Engineer: How does a small helical protein grip a surface where exposed aromatic and aliphatic side chains lie among charged ones? That is the problem this site on the flagellar FliJ protein of Desulfovibrionaceae poses for a 63-residue minibinder.

The target sequence is: MPKPYVFKLEKVLEFRKQAEEQASMALAQAIRLHQDQKKAVFAVEEKMAAHEKEKFKNITANDMWLWQQYDVALKADLSTARSRLKQLALNLQKCRTEAVKKSKDRKLLEKLKENQAKKYHEEENLKEQKEYDEMATIRFKSKDF

The starting binder is: MDEELREFIDEFREIVENPGASPREFREIFEEFLAEHGGKISDREKEILMYIVSRIIREREQQ

Modelled complex:
């Protein structure tokens, strides 16, 4: 019975699988944060659209201070929200690049393991065939006598 | 404009321009105003005030 194949770099492969999983989890979080921030930006944009529509319809001078404070607050929030969205978009791209890299690192080592396993089994099959051939020759030789 | 709303706006303006009030103080003052006068202001005015107050609270919590 042939020996089972043992891959000498199995612990490195396990480390690369863990690194890939960590990068995948970081990417998933970056996607969620980016999508949540997109919703936050959209919510402020909706409030600004409603505010602008009222500005054109029926704004009295008596409410000018309150209206202007709301305008300032909305514009400041939109600027801040858009800045954060840009930062999250950059981090998202960084996480995507890292996830691809970790996946490639793991796949290369998996391919190496696969190739070495094939080579090992091919060599074991050749050894077994030689042993059968040698045993058949020995037994034939012995019977002629 | 209702006289009570105008008085609130004047008081609220002083609070907004006062750098010493804490986020808790702002929240308490606004909640007291809503309890006393909330039924006298329109839903739209309440929405606007709540947005402005929430923003001020966030800004002061970052200090």
């Amino acid at each position: 019975m042939p020996k089972p194949y043992v891959f000498k770099l199995e612990k490195v492969l396990e480390f690369r699988k863990q690194a890939e999983e960590q990068a995948s989890m970081a990417l998933a979080q970056a996607i969620r944060l980016h999508q949540d921030q997109k919703k936050a930006v959209f919510a402020v944009e909706e409030k600004m659209a409603a505010h602008e529509k009222e500005k054109f319809k029926n704004i009295t001078a008596n409410d000018m201070w309150l209206w202007q404070q709301y305008d300032v607050a909305l514009k400041a929030d939109l600027s801040t929200a858009r800045s954060r969205l840009k930062q999250l978009a950059l981090n998202l791209q960084k996480c995507r690049t890292e996830a691809v890299k970790k996946s490639k690192d793991r796949k290369l080592l998996e391919k190496l393991k696969e190739n070495q396993a094939k080579k090992y089994h091919e060599e074991e099959n050749l050894k077994e065939q030689k042993e059968y051939d040698e045993m058949a020759t020995i037994r034939f030789k012995s019977k002629d006598f | 404009m209702d006289e009570e709303l105008r008085e609130f706006i004047d008081e609220f303006r002083e609070i907004v321009e006062n750098p010493g009030a804490s986020p808790r103080e702002f929240r308490e003052i606004f909640e007291e105003f809503l309890a006393e006068h909330g039924g006298k202001i329109s839903d739209r005015e309440k929405e606007i005030l709540m947005y402005i107050v929430s923003r001020i609270i966030r800004e002061r919590e970052q200090q």

Analyst: All the structures here are computer models, and the effects on binding are predicted from them, not measured. At the start, Ile9, Phe12 and Arg13 of binder helix 1 surround target Trp65. Helix 3 covers target Leu66 and Tyr70 with hydrophobic side chains, while its arginines pair with target Glu54 and Asp77. Each design is compared with the parent sequence, the best so far.

Engineer: Is my colleague right that Ile52His weakens binding?

Analyst: Yes, predicted binding is far weaker. Ile52, on helix 3, lies against target Leu66, Gln69 and Tyr70, and with histidine the binder has no reliable placement. A polar ring probably suits this greasy patch poorly.

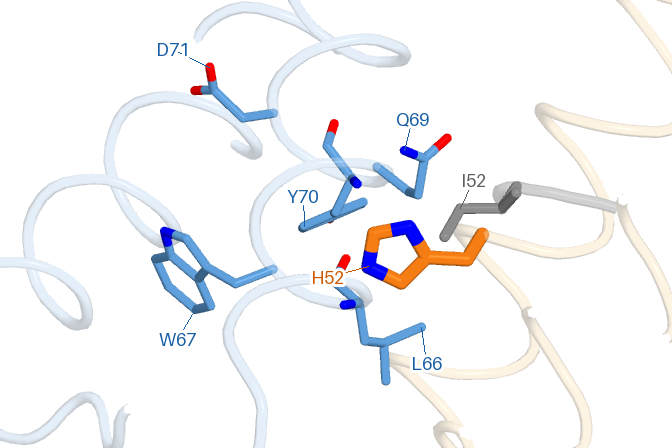
Ile52His is overlaid on the parent pose, with the old side chain gray, the new one orange, and target residues including Leu66, Gln69 and Tyr70 blue. These views use one predicted model apiece and draw its polar contacts as dashes; some don't hold up in repeat predictions, and the text doesn't count them.

Engineer: Explain briefly how Ile48Leu changes binding.

Analyst: It erodes predicted binding. Ile48, one helical turn away, touches target Tyr70, whereas the leucine variant's docking is uncertain. Both residues are hydrophobic, so shape may be the difference.

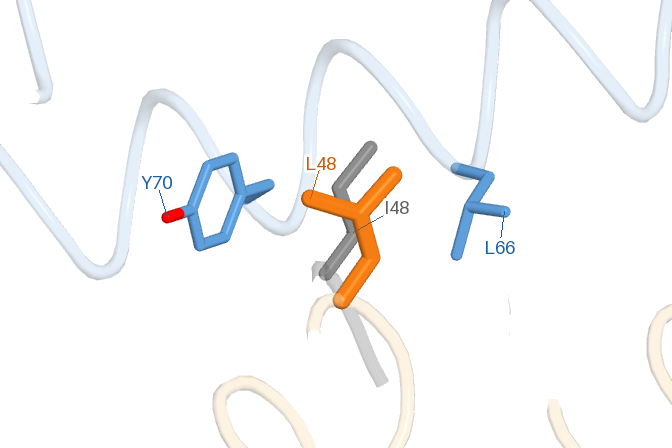
Ile48Leu is shown beside target Leu66 and Tyr70.

Engineer: Does Phe12Tyr/Tyr51Gln give better affinity?

Analyst: No, much poorer predicted affinity. Binder Phe12 meets target Trp65, while binder Tyr51 lies among target Lys47, Tyr70, Ala73 and Leu74 and hydrogen-bonds to Asp77. No dependable complex emerges for the variant. Losing the broad ring at 51 is a plausible cause, but the two substitutions cannot be separated here.

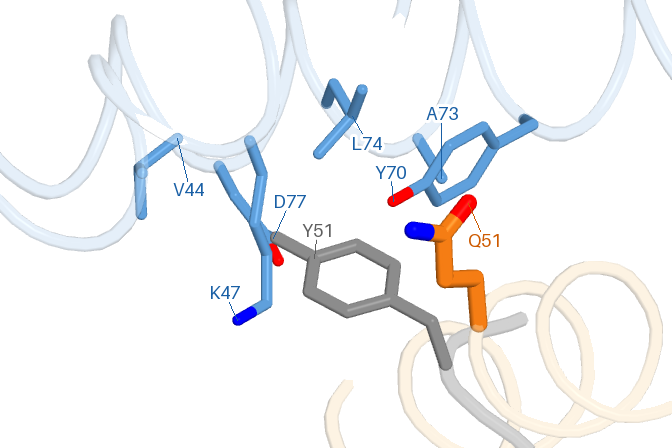
Tyr51Gln is overlaid on the parent pose near target Tyr70, Leu74 and Asp77.

Engineer: Might Tyr51Phe be expected to bind more poorly?

Analyst: Yes, far poorer binding is expected, and the binding mode becomes unclear. Phenylalanine keeps the ring but lacks the hydroxyl, which suggests that the hydrogen bond to target Asp77 matters.

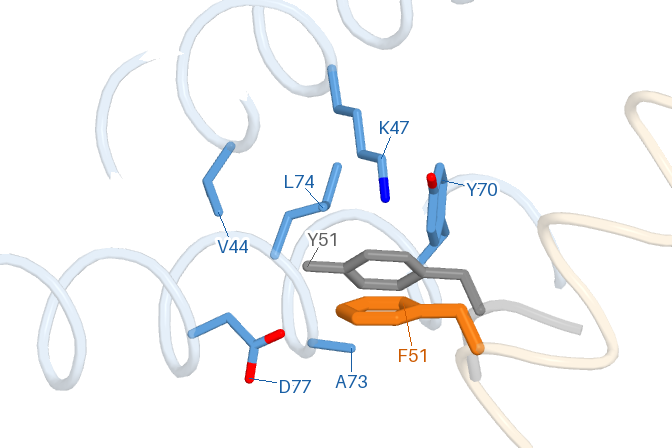
Tyr51Phe is shown with target Lys47, Tyr70, Leu74 and Asp77.

Engineer: My colleague thinks Ile52Leu binds more poorly. What is your opinion?

Analyst: It is predicted to bind more strongly, and it becomes the parent sequence. Of isoleucine's target neighbours, Leu66, Gln69 and Tyr70, leucine keeps only Gln69, and binder Tyr51 loses its packing against target Ala73 and Asp77. The position stays hydrophobic, but these contacts do not explain the gain.

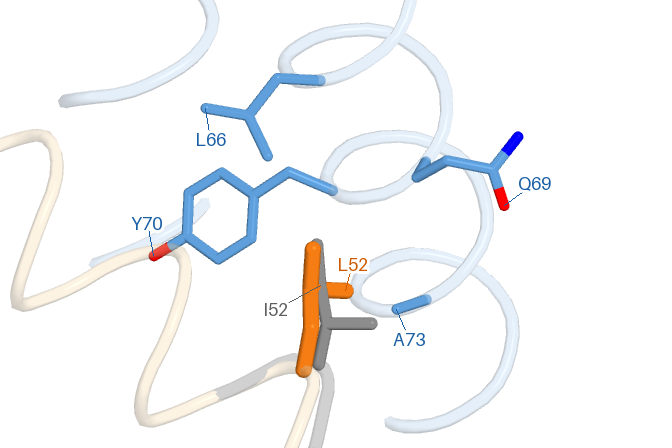
Ile52Leu is shown among target Leu66, Gln69, Tyr70 and Ala73.

Engineer: What does Arg55Leu do?

Analyst: It sharply reduces predicted binding. Arg55, further along helix 3, touches target Ala73 and forms a salt bridge with Asp77. The variant cannot be placed with confidence, probably because leucine offers that carboxylate neither charge nor hydrogen bonds.

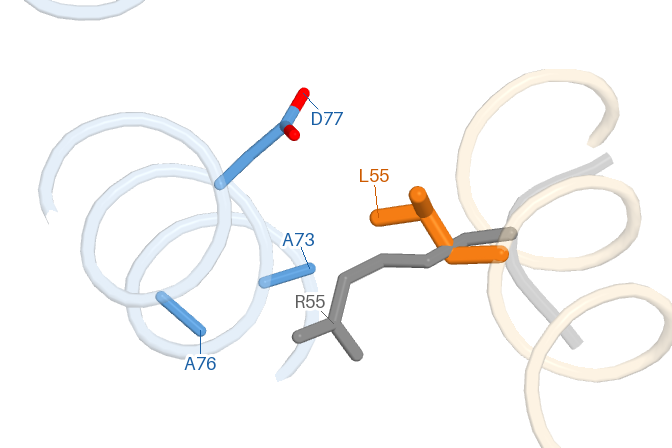
Arg55Leu is shown beside target Ala73, Ala76 and Asp77.

Engineer: Does Arg44His improve on the parent sequence's affinity?

Analyst: Yes, predicted affinity is better, and His44 is kept. Arg44, on helix 3, makes a salt bridge with target Glu54. Histidine gives that up but nestles against target His51, Glu54 and Trp67, and binder Glu47 gains a salt bridge with target Lys47. A compact ring may fit here better than a long charged chain.

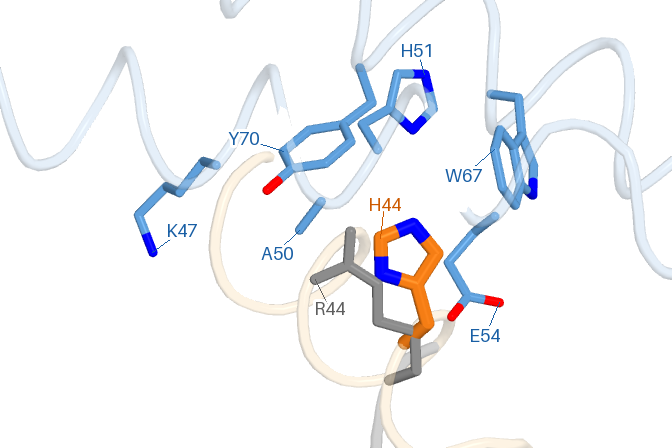
Arg44His is shown with target His51, Glu54 and Trp67.

Engineer: Might Arg6Gln/Ile48Met bind more poorly?

Analyst: No, it is expected to bind better, and both substitutions are carried forward. On helix 1, Arg6 merely touches target Asn62, whereas Gln6 hydrogen-bonds to Thr60, Asn62 and Asp63. Flexible Met48 keeps isoleucine's contacts with target Leu66 and Tyr70 and trades Trp67 for His51. Binder Val16 now reaches target Trp65, and binder His44 and Glu47 reach Tyr70, although contacts with target Lys47 are lost. Either substitution, or both, could supply the gain.

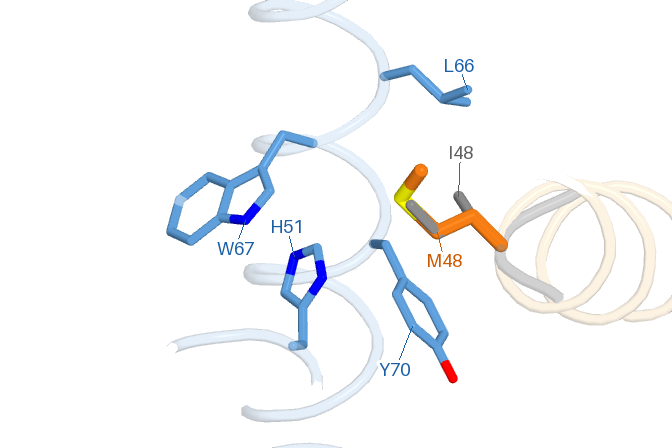
Ile48Met is shown among target His51, Leu66, Trp67 and Tyr70.

Engineer: Is it true, as my colleague suspects, that Ile9Asn binds less well?

Analyst: Yes, according to the prediction. Ile9, on helix 1, touches target Asn62, Trp65 and Leu66, and asparagine retains only Asn62. Binder Gln6 also loses hydrogen bonds. Helix 3 regains some contacts, but apparently too little to offset uncovering that hydrophobic surface.

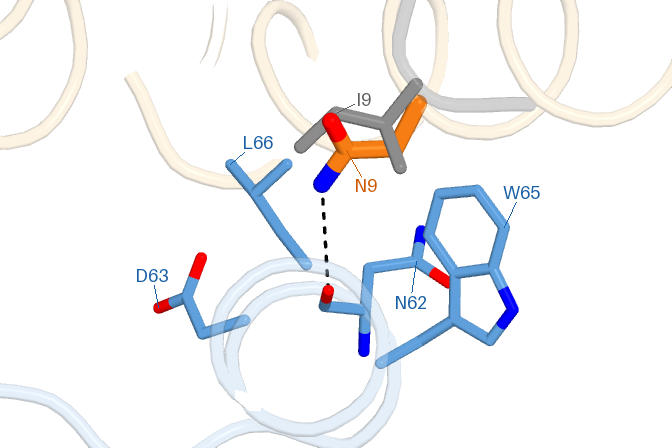
Ile9Asn is shown near target Asn62, Trp65 and Leu66.

Engineer: How does Glu47Val change binding?

Analyst: It greatly weakens modelled binding. Binder Glu47, on helix 3, leans against target Tyr70 and hydrogen-bonds to it, while the variant has no trustworthy docked arrangement. Valine is shorter and cannot form that side-chain bond, which may account for the loss.

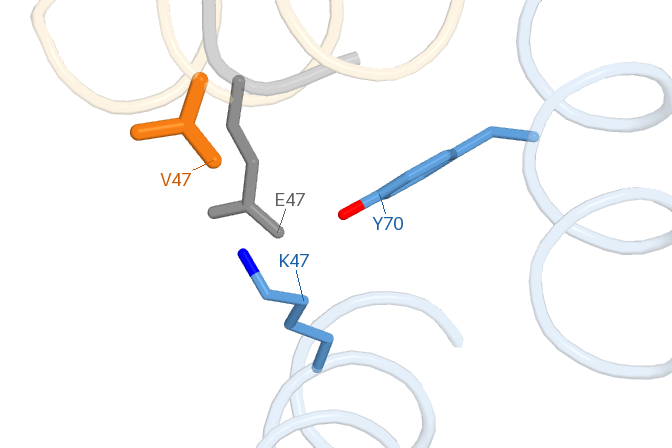
Glu47Val is overlaid on the parent pose beside target Lys47 and Tyr70.

Engineer: Does His44Trp/Tyr51His give better affinity?

Analyst: No, computed affinity is far poorer. Trp44 still touches target His51 and Glu54, but lacks histidine's hydrogen bond to His51 and its contact with Tyr70. The binder's new His51 hydrogen-bonds to target Tyr70 and Asp77 yet no longer reaches Leu74, and binder Glu47 lets go of Tyr70. Bonding to Asp77 seems insufficient by itself, though neither substitution can be blamed alone.

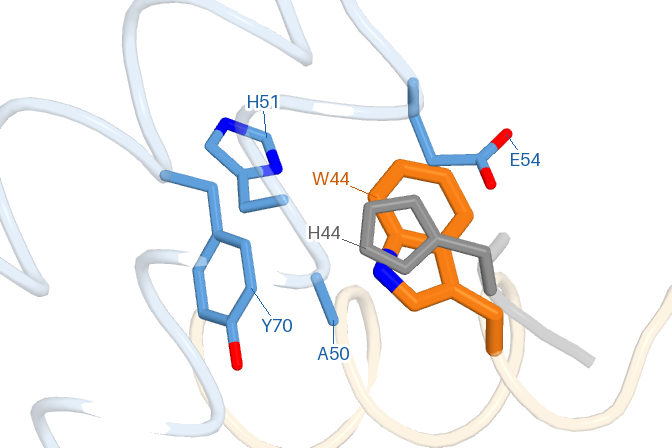
His44Trp is shown with target His51, Glu54 and Tyr70.

Engineer: Would you expect His44Glu/Met48Gln to bind more poorly?

Analyst: Yes, much poorer binding is expected. Glu44 gives up histidine's contacts and puts a negative charge near target Glu54. Gln48 keeps target Tyr70 but loses methionine's hold on His51 and Leu66. Repulsion and reduced hydrophobic cover may both contribute.

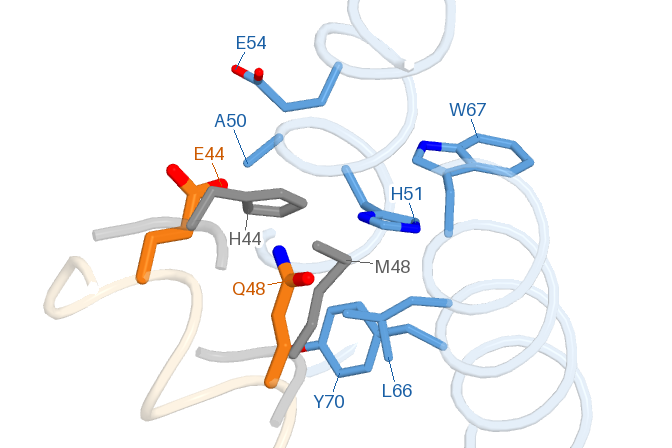
His44Glu/Met48Gln is shown with target His51, Glu54, Leu66 and Tyr70.

Engineer: My colleague believes His44Arg weakens binding. Do you agree?

Analyst: Yes, the predicted loss is large. The restored arginine still hydrogen-bonds to target His51 and touches Glu54, but lacks the ring's packing against His51 and Tyr70. Binder Gln6 also loses its grip on target Thr60 and a backbone hydrogen bond with Asn62. This again suggests that fit matters more than positive charge at 44.

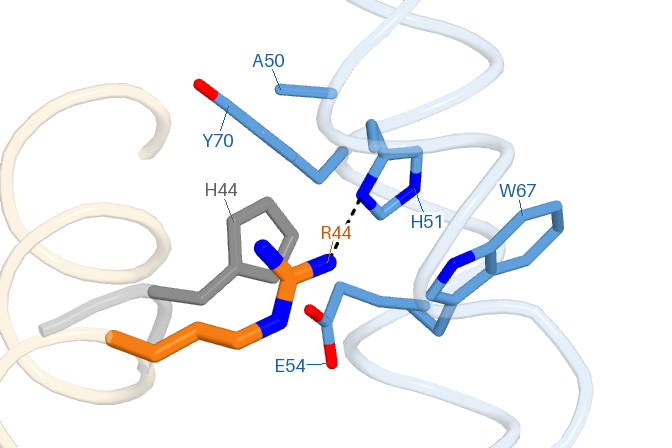
His44Arg is shown near target His51, Glu54, Trp67 and Tyr70.

Engineer: Describe briefly the effect of Leu49Glu/Arg55Glu.

Analyst: It severely erodes predicted binding. On helix 3, Leu49 covers target Leu66 and Arg55 pairs with target Asp77, but the variant's position is unresolved. One carboxylate would face a hydrophobic patch and the other an acid, so either could be harmful.

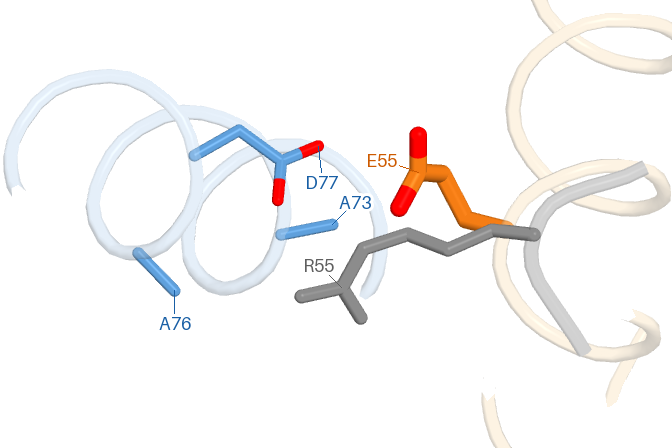
Arg55Glu is overlaid on the parent pose near target Ala73, Ala76 and Asp77.

Engineer: Does Met1Ser/Glu17Ala raise affinity?

Analyst: No, predicted affinity is about equal, so the parent sequence stays. Met1, in the binder's terminal loop, touches target Asp63, while serine makes no lasting contact. Neither glutamate nor alanine at 17, on helix 1, steadily engages the target. Binder Phe12 gains a contact with target Leu66, but both substituted positions appear peripheral.

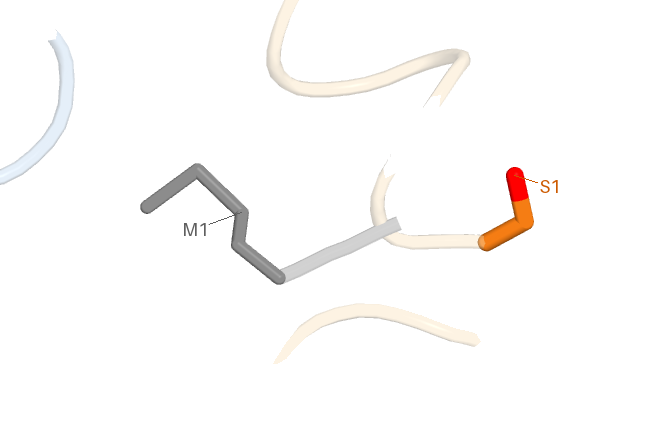
Met1Ser is shown with the old binder overlaid on the new pose and no target residue close enough to draw.

Engineer: Might Glu47Lys/Arg55Gln bind more poorly?

Analyst: Yes, far poorer binding is expected, with no convincing bound orientation. Lysine cannot accept a hydrogen bond from target Tyr70 as glutamate can, and neutral glutamine cannot replace arginine's salt bridge to target Asp77. Both losses are plausible causes, in unknown shares.

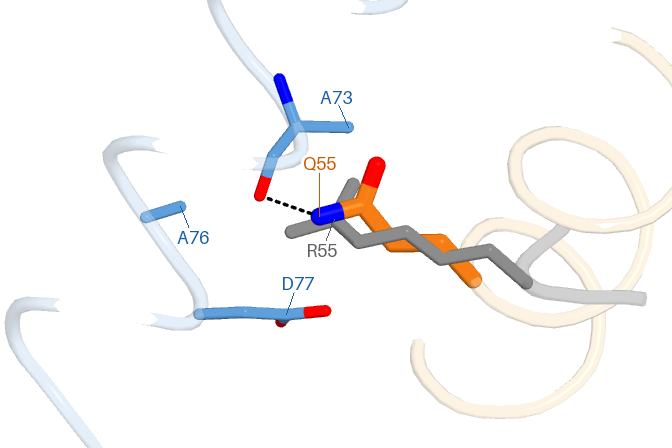
Arg55Gln is shown beside target Ala73, Ala76 and Asp77.

Engineer: Which design comes out best overall?

Analyst: The one carrying Arg6Gln/Arg44His/Ile48Met/Ile52Leu. It is predicted to bind far better than the start, and its interface is modelled with confidence.

Its sequence is: MDEELQEFIDEFREIVENPGASPREFREIFEEFLAEHGGKISDHEKEMLMYLVSRIIREREQQ

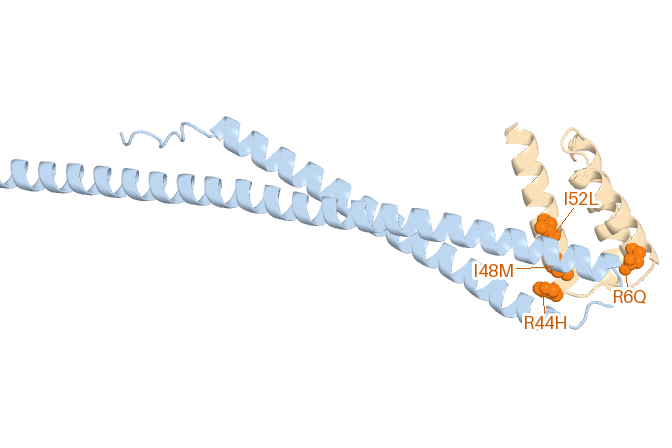
The final complex is shown with the target pale blue, the binder pale orange, and the side chains that differ from the start as orange spheres.

Engineer: What does this target want from a binder?

Analyst: The predictions favor a hydrophobic centre with matched polar edges. In the centre, binder Ile9, Phe12 and Val16 cover target Trp65, while binder Met48, Leu49 and Leu52 cover the patch around target Leu66 and Tyr70. Shape appears to count, since replacing isoleucine with leucine helps at 52 and hurts at 48.

At the edges, they favor Tyr51 with its hydroxyl and positively charged Arg55 facing target Asp77, a hydrogen-bonding Glu47 beside target Tyr70, and a compact His44 against target His51 and Glu54. Binder Gln6 offers an amide to target Thr60, Asn62 and Asp63, though its predicted benefit is seen only together with Met48.

They disfavor polar replacements in the centre, such as asparagine at 9 or histidine at 52, aliphatic ones at 47 or 55, and arginine at 44. Acids facing target Glu54 or Asp77 also look best avoided, although that evidence comes from paired substitutions.